Substitutions in a minibinder against an HTH arsR-type domain-containing protein

The target was an HTH arsR-type domain-containing protein from unclassified Deltaproteobacteria.

Target sequence: MSDEICAPNEEKLSHDVAASTVFAAATLFRALADPGRLETLLLLRQREVCVGDLAVALDEKVSTVSQRLRWLRSDGLVDRQRRGKHVYYRFADAHVEALMEIALEHVSEERGHNDVAAQEAYDA

Starting minibinder: SRPFTEDERRAIIELAFSAQRYILRKAIAAGRLSERDRSFVQLFYAVARRMSRGNPELEREFREGAAEVARLLARVQ

Here is the predicted structure of the unmutated complex.
């Protein structure tokens, strides 16, 4: 027996969002909750990066970074691109990149834990 | 990719509502909610709703977050 239908306080805030988009967004949020994955994704904002350069930048073993990249790739967040003899990692697509930018805007402003009324980056 | 654990679902719900509140508070201060930001609020709401299903405690957390978002959204209209 479902008695929660049409509850007076039920909010009609929904959109006809595709299930795959909901899943992708949830997967991104899961990655952001992990410090190592977050730091890796922050570096990929700058450019495509090979695993060796990521390991140096993160001050971690190549094996550790490789495993993390495999998990991010299996979650559909990053992709591999062969350029000549080298393999580079990047965001899987423009949608993941856009979601990342919005999520990181909030995190980047957490320095003071203040509510921000004005936003200059909004106009750039 | 693997299913979400209950701990992951809780974290996702919390982050999704935190992001919605952040967007809406900025919109209240600015006096407008852009179509792009409205679309993100709707997406994050759908994410939180999906993550809460099937667990009574998470469903309660979802209802509480949704009520706060509704109040904030009303202030931009």
């Amino acid at each position: 027996m479902s008695d929660e239908i049409c509850a007076p306080n039920e909010e009609k805030l929904s959109h006809d969002v595709a299930a795959s988009t909901v899943f992708a967004a949830a997967t991104l949020f899961r990655a952001l909750a992990d410090p190592g994955r977050l730091e890796t994704l922050l570096l990929l904002r700058q450019r495509e990066v090979c695993v060796g350069d990521l390991a140096v930048a993160l001050d971690e073993k190549v094996s550790t970074v490789s495993q993390r990249l495999r998990w991010l790739r299996s979650d559909g967040l990053v992709d591999r691109q062969r350029r000549g003899k080298h393999v580079y990692y990047r965001f899987a697509d423009a949608h993941v990149e856009a979601l990342m930018e919005i999520a990181l805007e909030h995190v980047s402003e957490e320095r003071g834990h203040n509510d921000v009324a004005a936003q200059e980056a909004y106009d750039a | 990719s693997r299913p979400f654990t209950e701990d992951e679902r809780r974290a996702i719900i919390e982050l999704a509502f935190s992001a919605q509140r952040y967007i809406l508070r900025k919109a209240i201060a600015a006096g407008r909610l852009s179509e792009r930001d409205r679309s993100f609020v709707q997406l994050f709401y759908a994410v939180a709703r999906r993550m809460s299903r099937g667990n009574p405690e998470l469903e309660r957390e979802f209802r509480e977050g949704a009520a706060e978002v509704a109040r904030l959204l009303a202030r931009v209209q």

All structures and outcomes here were predicted by computer, and none was verified by experiment.

F4Y/A29K/M51P reduced predicted binding relative to the starting minibinder, which remained the template, meaning the best design so far. Binder F4, in the N-terminal loop, had rested on target F23, A26 and R30, and M51 in helix 2 also on A26, while binder A29 had no consistent contact. The variant could not be placed reliably. Proline might have distorted helix 2, or the tyrosine hydroxyl might have fitted poorly, but their effects could not be separated.

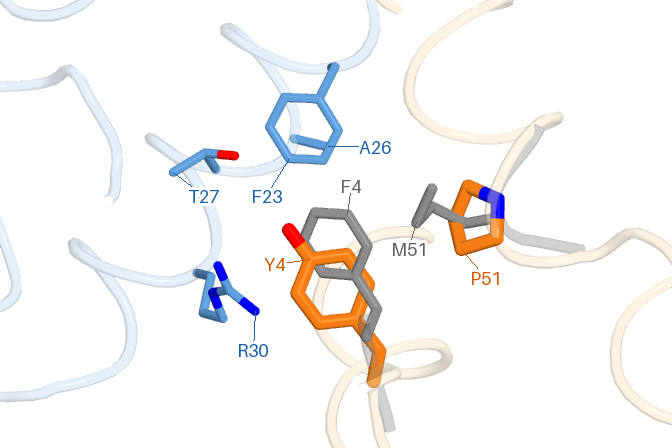
F4Y and M51P overlaid on the template's pose near target F23, A26, T27 and R30, with old side chains gray, new ones orange and target residues blue. Here and below, any dashes link polar atoms that lie close in one sampled model; the description keeps to bonds found in a majority of the models.

With A70L introduced, the predicted verdict was a large improvement, and this design became the template. The alanine in binder helix 3 had made no lasting contact, whereas leucine reached target N9 and E10. Binder Q42 also settled against target L13, and R49 gained a hydrogen bond to target S14. The longer nonpolar side chain probably filled a gap and steadied the target's N-terminal segment against the binder.

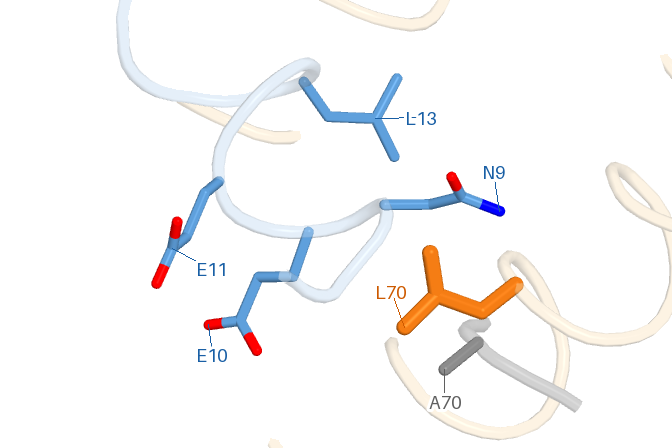
A70L with target N9, E10, E11 and L13.

All told, E8I/Y22L/L43Y was predicted to bind far more weakly than the template. In binder helix 1, E8 had formed a salt bridge with target R30, and Y22 had lain against target E105, H106 and E109. L43 in helix 2 had fitted against target T21, V22 and A25. No dependable binding mode emerged. Losing the charge pair and crowding position 43 with a ring were both plausible causes.

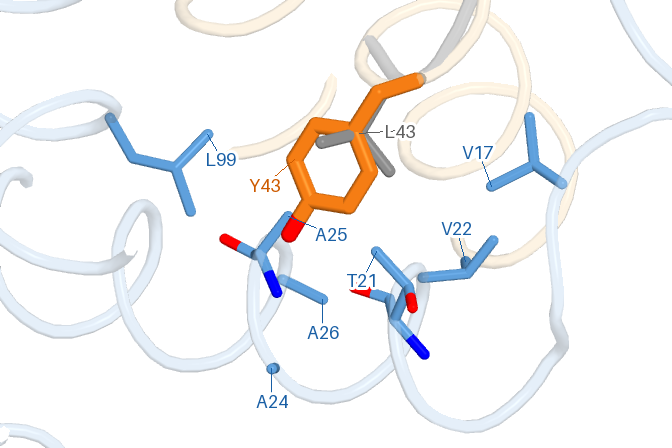
L43Y overlaid on the template's pose, with target T21, V22, A25 and their neighbors.

Benchmarked against the template, L15I/Q42N/Y45H ranked far lower for predicted binding. In binder helix 1, L15 had touched target F29, L32 and A33, but isoleucine kept only F29. In helix 2, asparagine at 42 merely grazed target L13, which glutamine had packed against, and histidine at 45 kept L13 but gave up target E10. Binder F40 also lost target A98. Packing thinned at every substituted position, so none could be singled out.

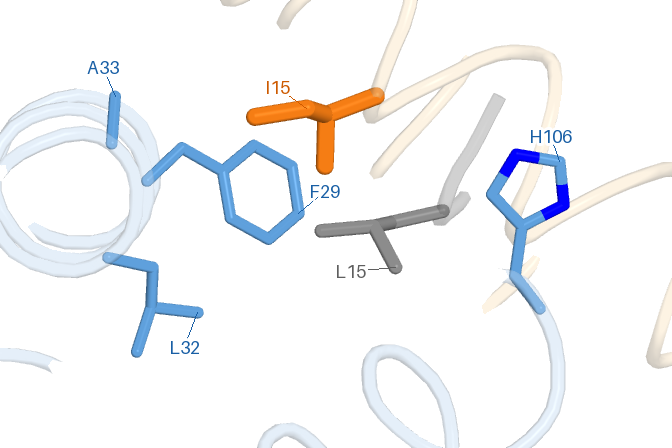
L15I with target F29, L32, A33 and H106.

R2Y/L43A/L70V was modelled as a much worse binder than the template. Binder R2 had made a backbone hydrogen bond to target R30, though its positive charge sat near both R30 and R37. Shortening binder L43 and L70 presumably left gaps against target T21, V22 and A25 and against N9 and E10, respectively. With the variant's placement uncertain, this remained an inference about the combination.

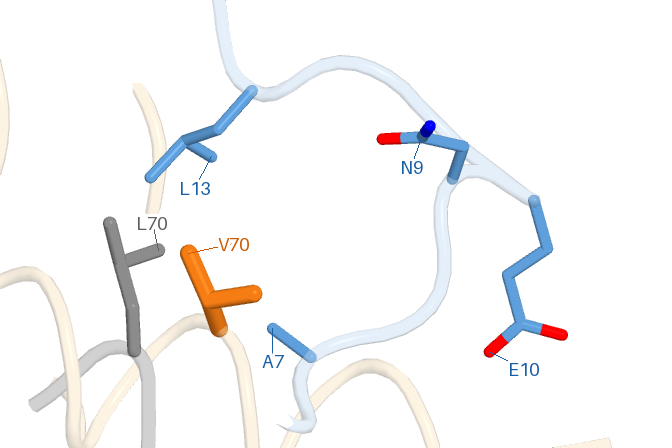
L70V with target A7, N9, E10 and L13.

The effect of R2V/P3Y/F4R was to reduce predicted binding sharply. All of these sat in the binder's N-terminal loop, where R2 and P3 had been next to target R30 and F4 had covered target F23, A26, T27 and R30. No convincing complex was obtained. Although one arginine left the loop, another replaced the aromatic ring, which may have traded good packing for fresh repulsion with target R30.

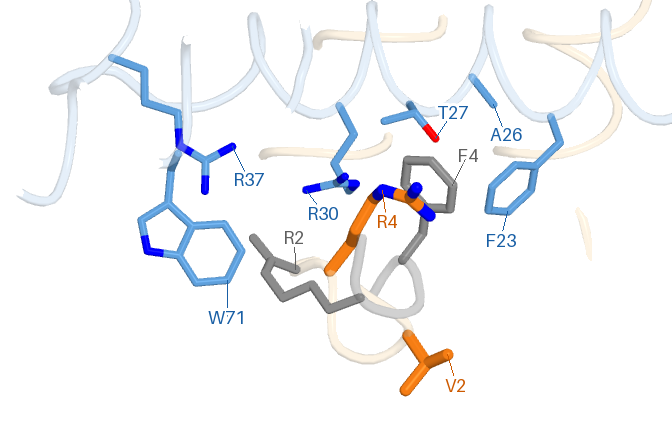
F4R and R2V with target F23, A26, T27, R30, R37 and W71.

When V47F was introduced, the computed verdict was severe impairment. Valine in binder helix 2 had nestled against target V22 and A26, and the phenylalanine variant found no reliable position on the target. Since the side chain stayed hydrophobic, size was the likely problem: the helices probably lay too close together to admit a ring.

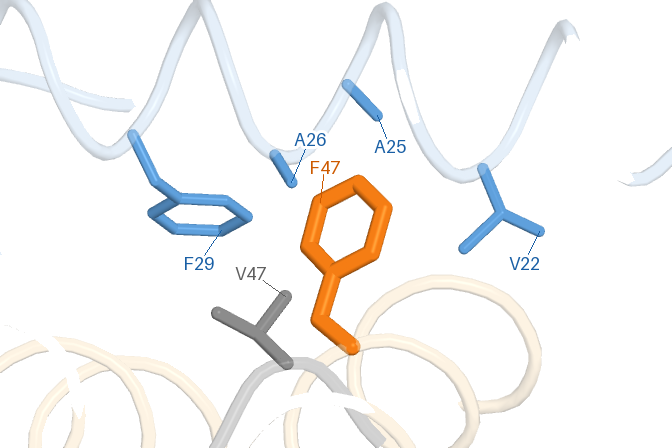
V47F with target V22, A25, A26 and F29.

Overall, V47E was expected to bind much more weakly than the template. It too lacked a trustworthy pose. Glutamate would have brought a charge against nonpolar target V22 and A26, and burying a carboxylate without a partner is costly. Together with the phenylalanine result, this suggested that binder position 47 needed to be both compact and nonpolar.

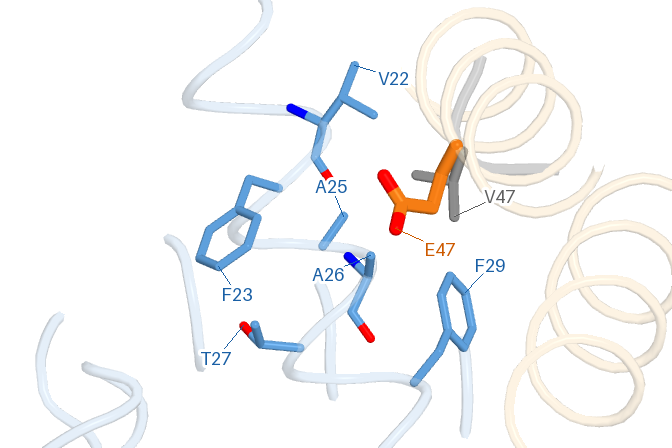
V47E overlaid on the template's pose, with target V22, F23, A25, A26, T27 and F29.

Against the template, A19I ranked about equally for predicted binding and was not kept. Alanine in binder helix 1 had only brushed target H106, while isoleucine packed against target F29, A103 and H106. Elsewhere, the hydrogen bond from binder R49 to target S14 disappeared. There was evidently room for a larger hydrophobic residue, but extra contact did not by itself bring a gain.

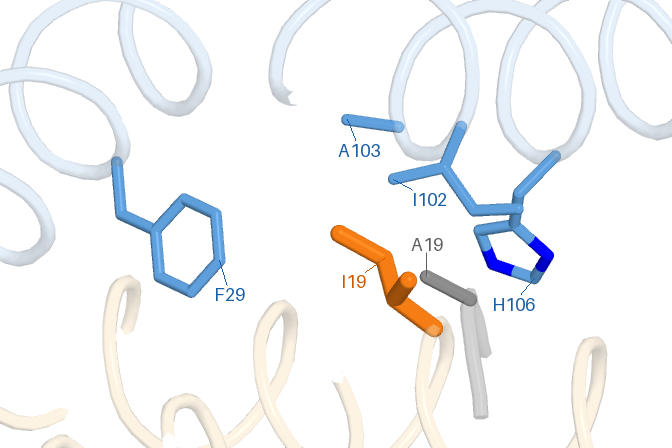
A19I with target F29, I102, A103 and H106.

L73I came out in the prediction as about as good a binder as the template, which stayed unchanged. Both leucine and isoleucine at this position in binder helix 3 leaned on target L13. The contact seemed to tolerate a change in branching when size and hydrophobicity were preserved.

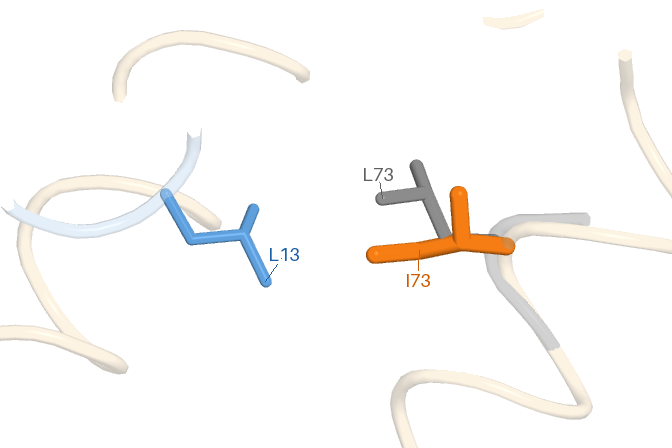
L73I with target L13.

What F44W did to predicted binding was reduce it greatly. F44 in binder helix 2 had sat among target F29, L99 and I102, a hydrophobic cluster well suited to a phenyl ring. The tryptophan variant could not be positioned with any certainty. Its larger indole, which also carries a polar NH, probably did not fit the same space.

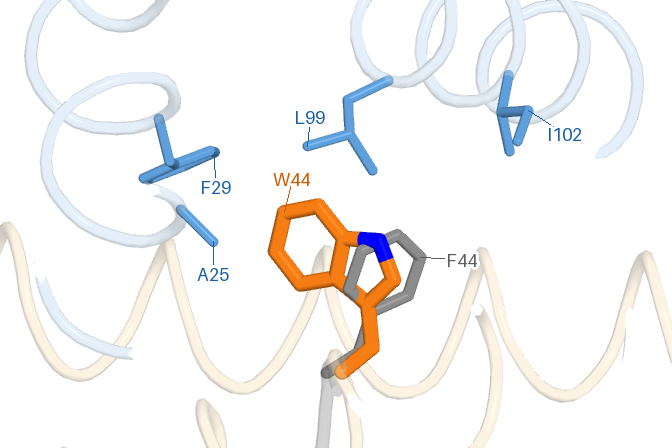
F44W with target A25, F29, L99 and I102.

With A16I/L43H/F62R in place, the predicted result was heavy impairment. Binder A16 had lain against target F29 and L43 against target T21, V22 and A25, while F62 in helix 3 had no regular contact with the target. The complex was left unresolved. Crowding at 16, polarity at 43 or disruption of the binder's own packing at 62 could each have contributed. Position 43 had now been changed only in poorly performing combinations, never alone.

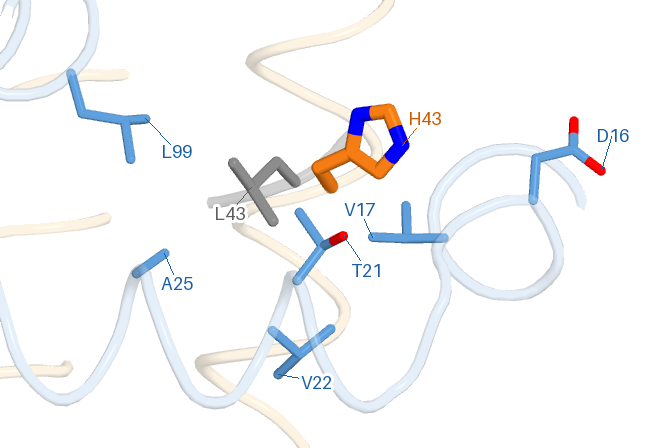
L43H overlaid on the template's pose, with target T21, V22, A25 and their neighbors.

On the whole, A16L was modelled to bind far more weakly than the template. The alanine methyl in binder helix 1 had met target F29 directly, and with leucine no credible arrangement was found. This single substitution suggested that position 16 had little spare room, consistent with the earlier design carrying isoleucine there.

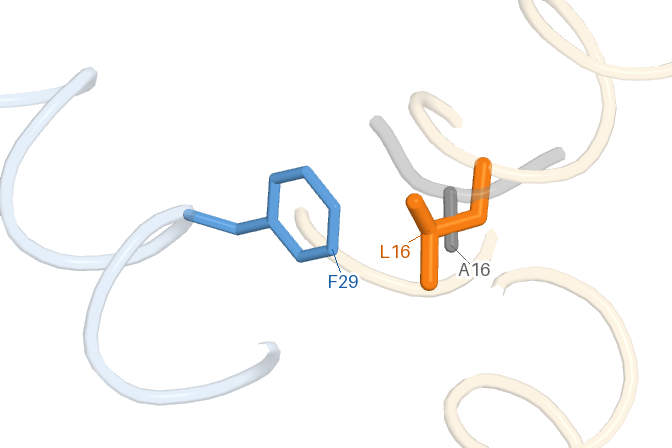
A16L with target F29.

Compared with the template, I23P ranked much lower for predicted binding. Binder I23 had packed against target I102, and the proline variant had no well-defined pose. Proline lacks the backbone NH that a helical hydrogen bond requires, so it probably disturbed binder helix 1 as well as removing a hydrophobic contact.

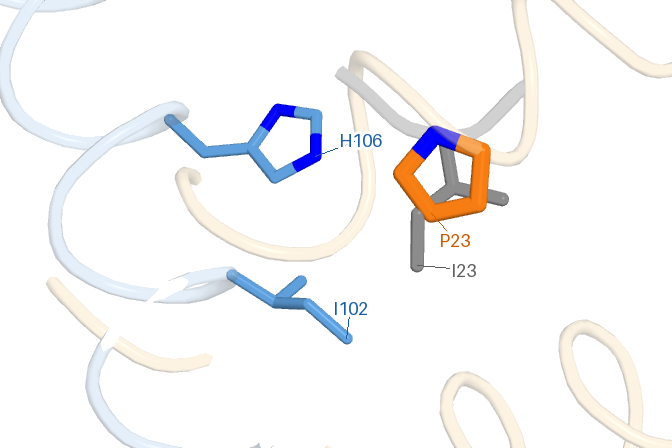
I23P with target I102 and H106.

S18L/Q42F/Y45N was predicted to be a worse binder than the template. Leucine at binder position 18 still touched target H106, as serine had, and phenylalanine at 42 still touched target L13. Asparagine at 45 held on to L13 but lost target E10. Binder I23, F40 and A46 also came away from target I102, A98 and V17, respectively. Both designs that replaced Y45 lost its E10 contact and fared worse, which hinted at a role for tyrosine, although both also changed Q42.

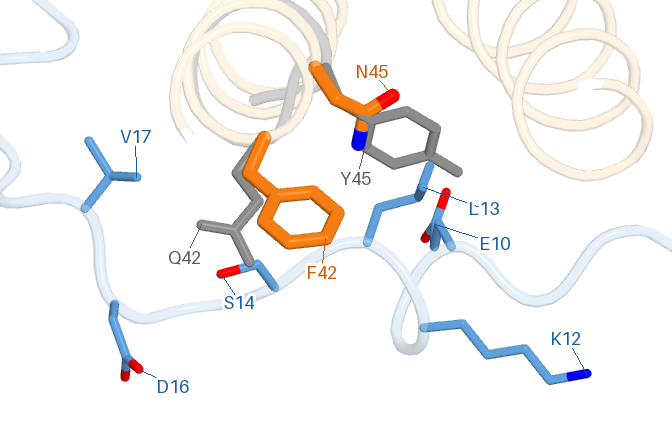
Q42F and Y45N with target E10, K12, L13, S14, D16 and V17.

The predicted effect of L70R was a steep reduction in binding. Binder L70 had packed against target N9 and E10. Arginine might in principle have paired with that glutamate, yet the variant could not be placed reliably. Alongside the alanine of the starting design and the combination containing valine, this suggested that the site favored nonpolar bulk of about leucine's reach over a complementary charge.

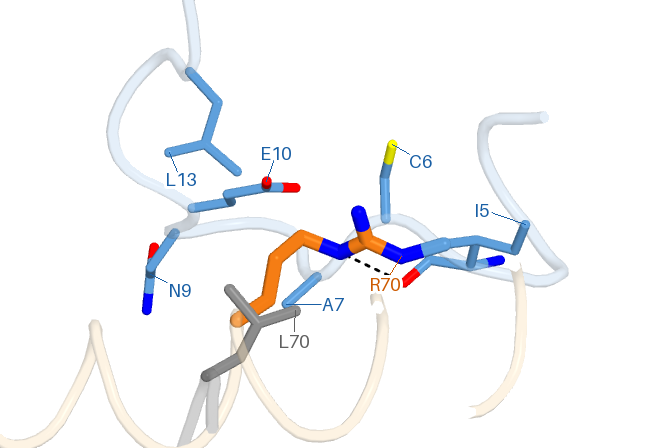
L70R with target N9, E10, L13 and their neighbors.

With S1T introduced, the computed verdict was essentially no change, and the template was retained. Serine at the binder's N-terminus had skimmed target F23 and D75, and threonine skimmed only F23. Binder I12 gained contact with target A26, while R2 lost its backbone hydrogen bond to target R30. A conservative change at so peripheral a position apparently mattered little.

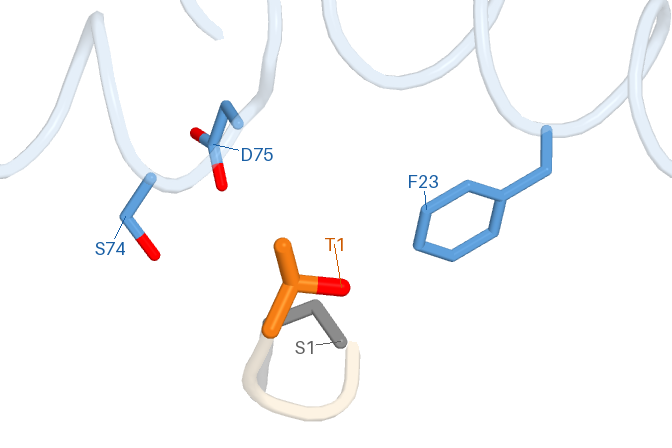
S1T with target F23, S74 and D75.

Taken together, L15I/A19I/R49K was predicted to bind more strongly, and it became the template. Isoleucine at binder position 15 kept target F29 and A33 but let go of L32. At 19, isoleucine again reached target F29, A103 and H106, and binder I12 picked up target A26. In helix 2, lysine at 49 only grazed target S14, where arginine had made a hydrogen bond along with a salt bridge to target E10. A19I had been neutral alone and L15I had appeared in a much weaker design, so no single substitution could be credited. The isoleucines may have fitted around target F29 better as a pair, but the contacts did not settle this.

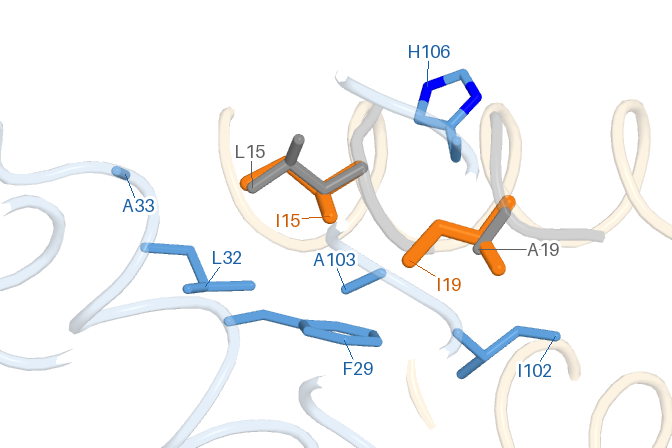
L15I and A19I with target F29, L32, A33, I102, A103 and H106.

Set against this new template, Y22G ranked higher for predicted binding and was carried forward. Tyrosine in binder helix 1 had lain across target E105, H106 and E109, whereas glycine was only just in touch with H106, E109 and E110. Its neighbors gained instead: binder S18 formed a hydrogen bond and R21 a salt bridge with target E110, and I23 packed against target H106. Glycine usually destabilizes a helix, but removing the ring may have let the two helices settle closer. Leucine at this position had been tried only in combination, so it said little about that idea.

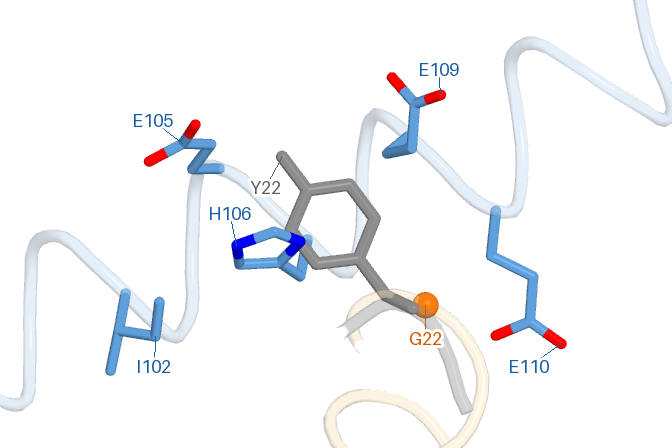
Y22G with target I102, E105, H106, E109 and E110.

That design was the best overall. It carried L15I/A19I/Y22G/R49K/A70L, had a confidently modelled interface, and was predicted to bind far better than the starting minibinder.

Final minibinder: SRPFTEDERRAIIEIAFSIQRGILRKAIAAGRLSERDRSFVQLFYAVAKRMSRGNPELEREFREGAAEVLRLLARVQ

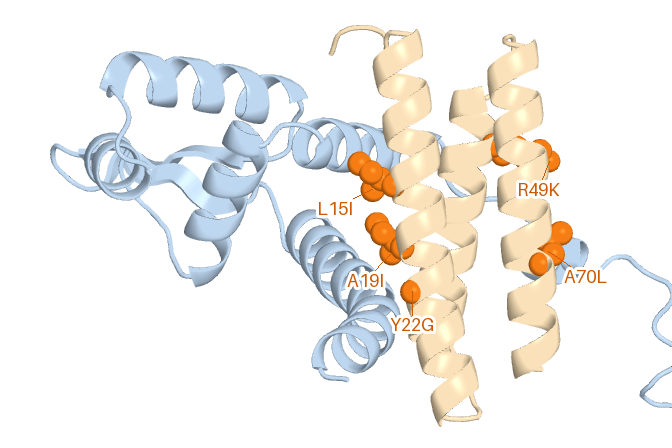
The whole final complex, with the target pale blue, the binder pale orange and side chains that differ from the start shown as orange spheres.

For this target, the predictions favored a closely fitted hydrophobic center around target V22, A25, A26, F29, L99 and I102. Binder I12, I15, A16 and I19 supplied it from helix 1, and F40, L43, F44, V47 and M51 from helix 2, with F4 covering target F23 to R30 alongside. The clearest preferences were for alanine at binder position 16, phenylalanine at 44 and a small nonpolar residue at 47. Position 19 had room for isoleucine, while the case for F4 and L43 rested on combined substitutions.

The target's N9, E10 and L13 formed a second patch, where leucine at binder position 70 gave the largest predicted gain. Binder Q42 and Y45 supported it, and either leucine or isoleucine served at 73. Around the rim, the final model paired binder E8 with target R30, R21 and R25 with target E110, K26 with target E105, and K49, now in a salt bridge, with target E10. None of these pairs was tested in isolation. Near target H106, glycine was favored over tyrosine at binder position 22.

The predictions argued against extra bulk at binder positions 16, 44 and 47, charge at 47 or 70, and proline within the contacting helices.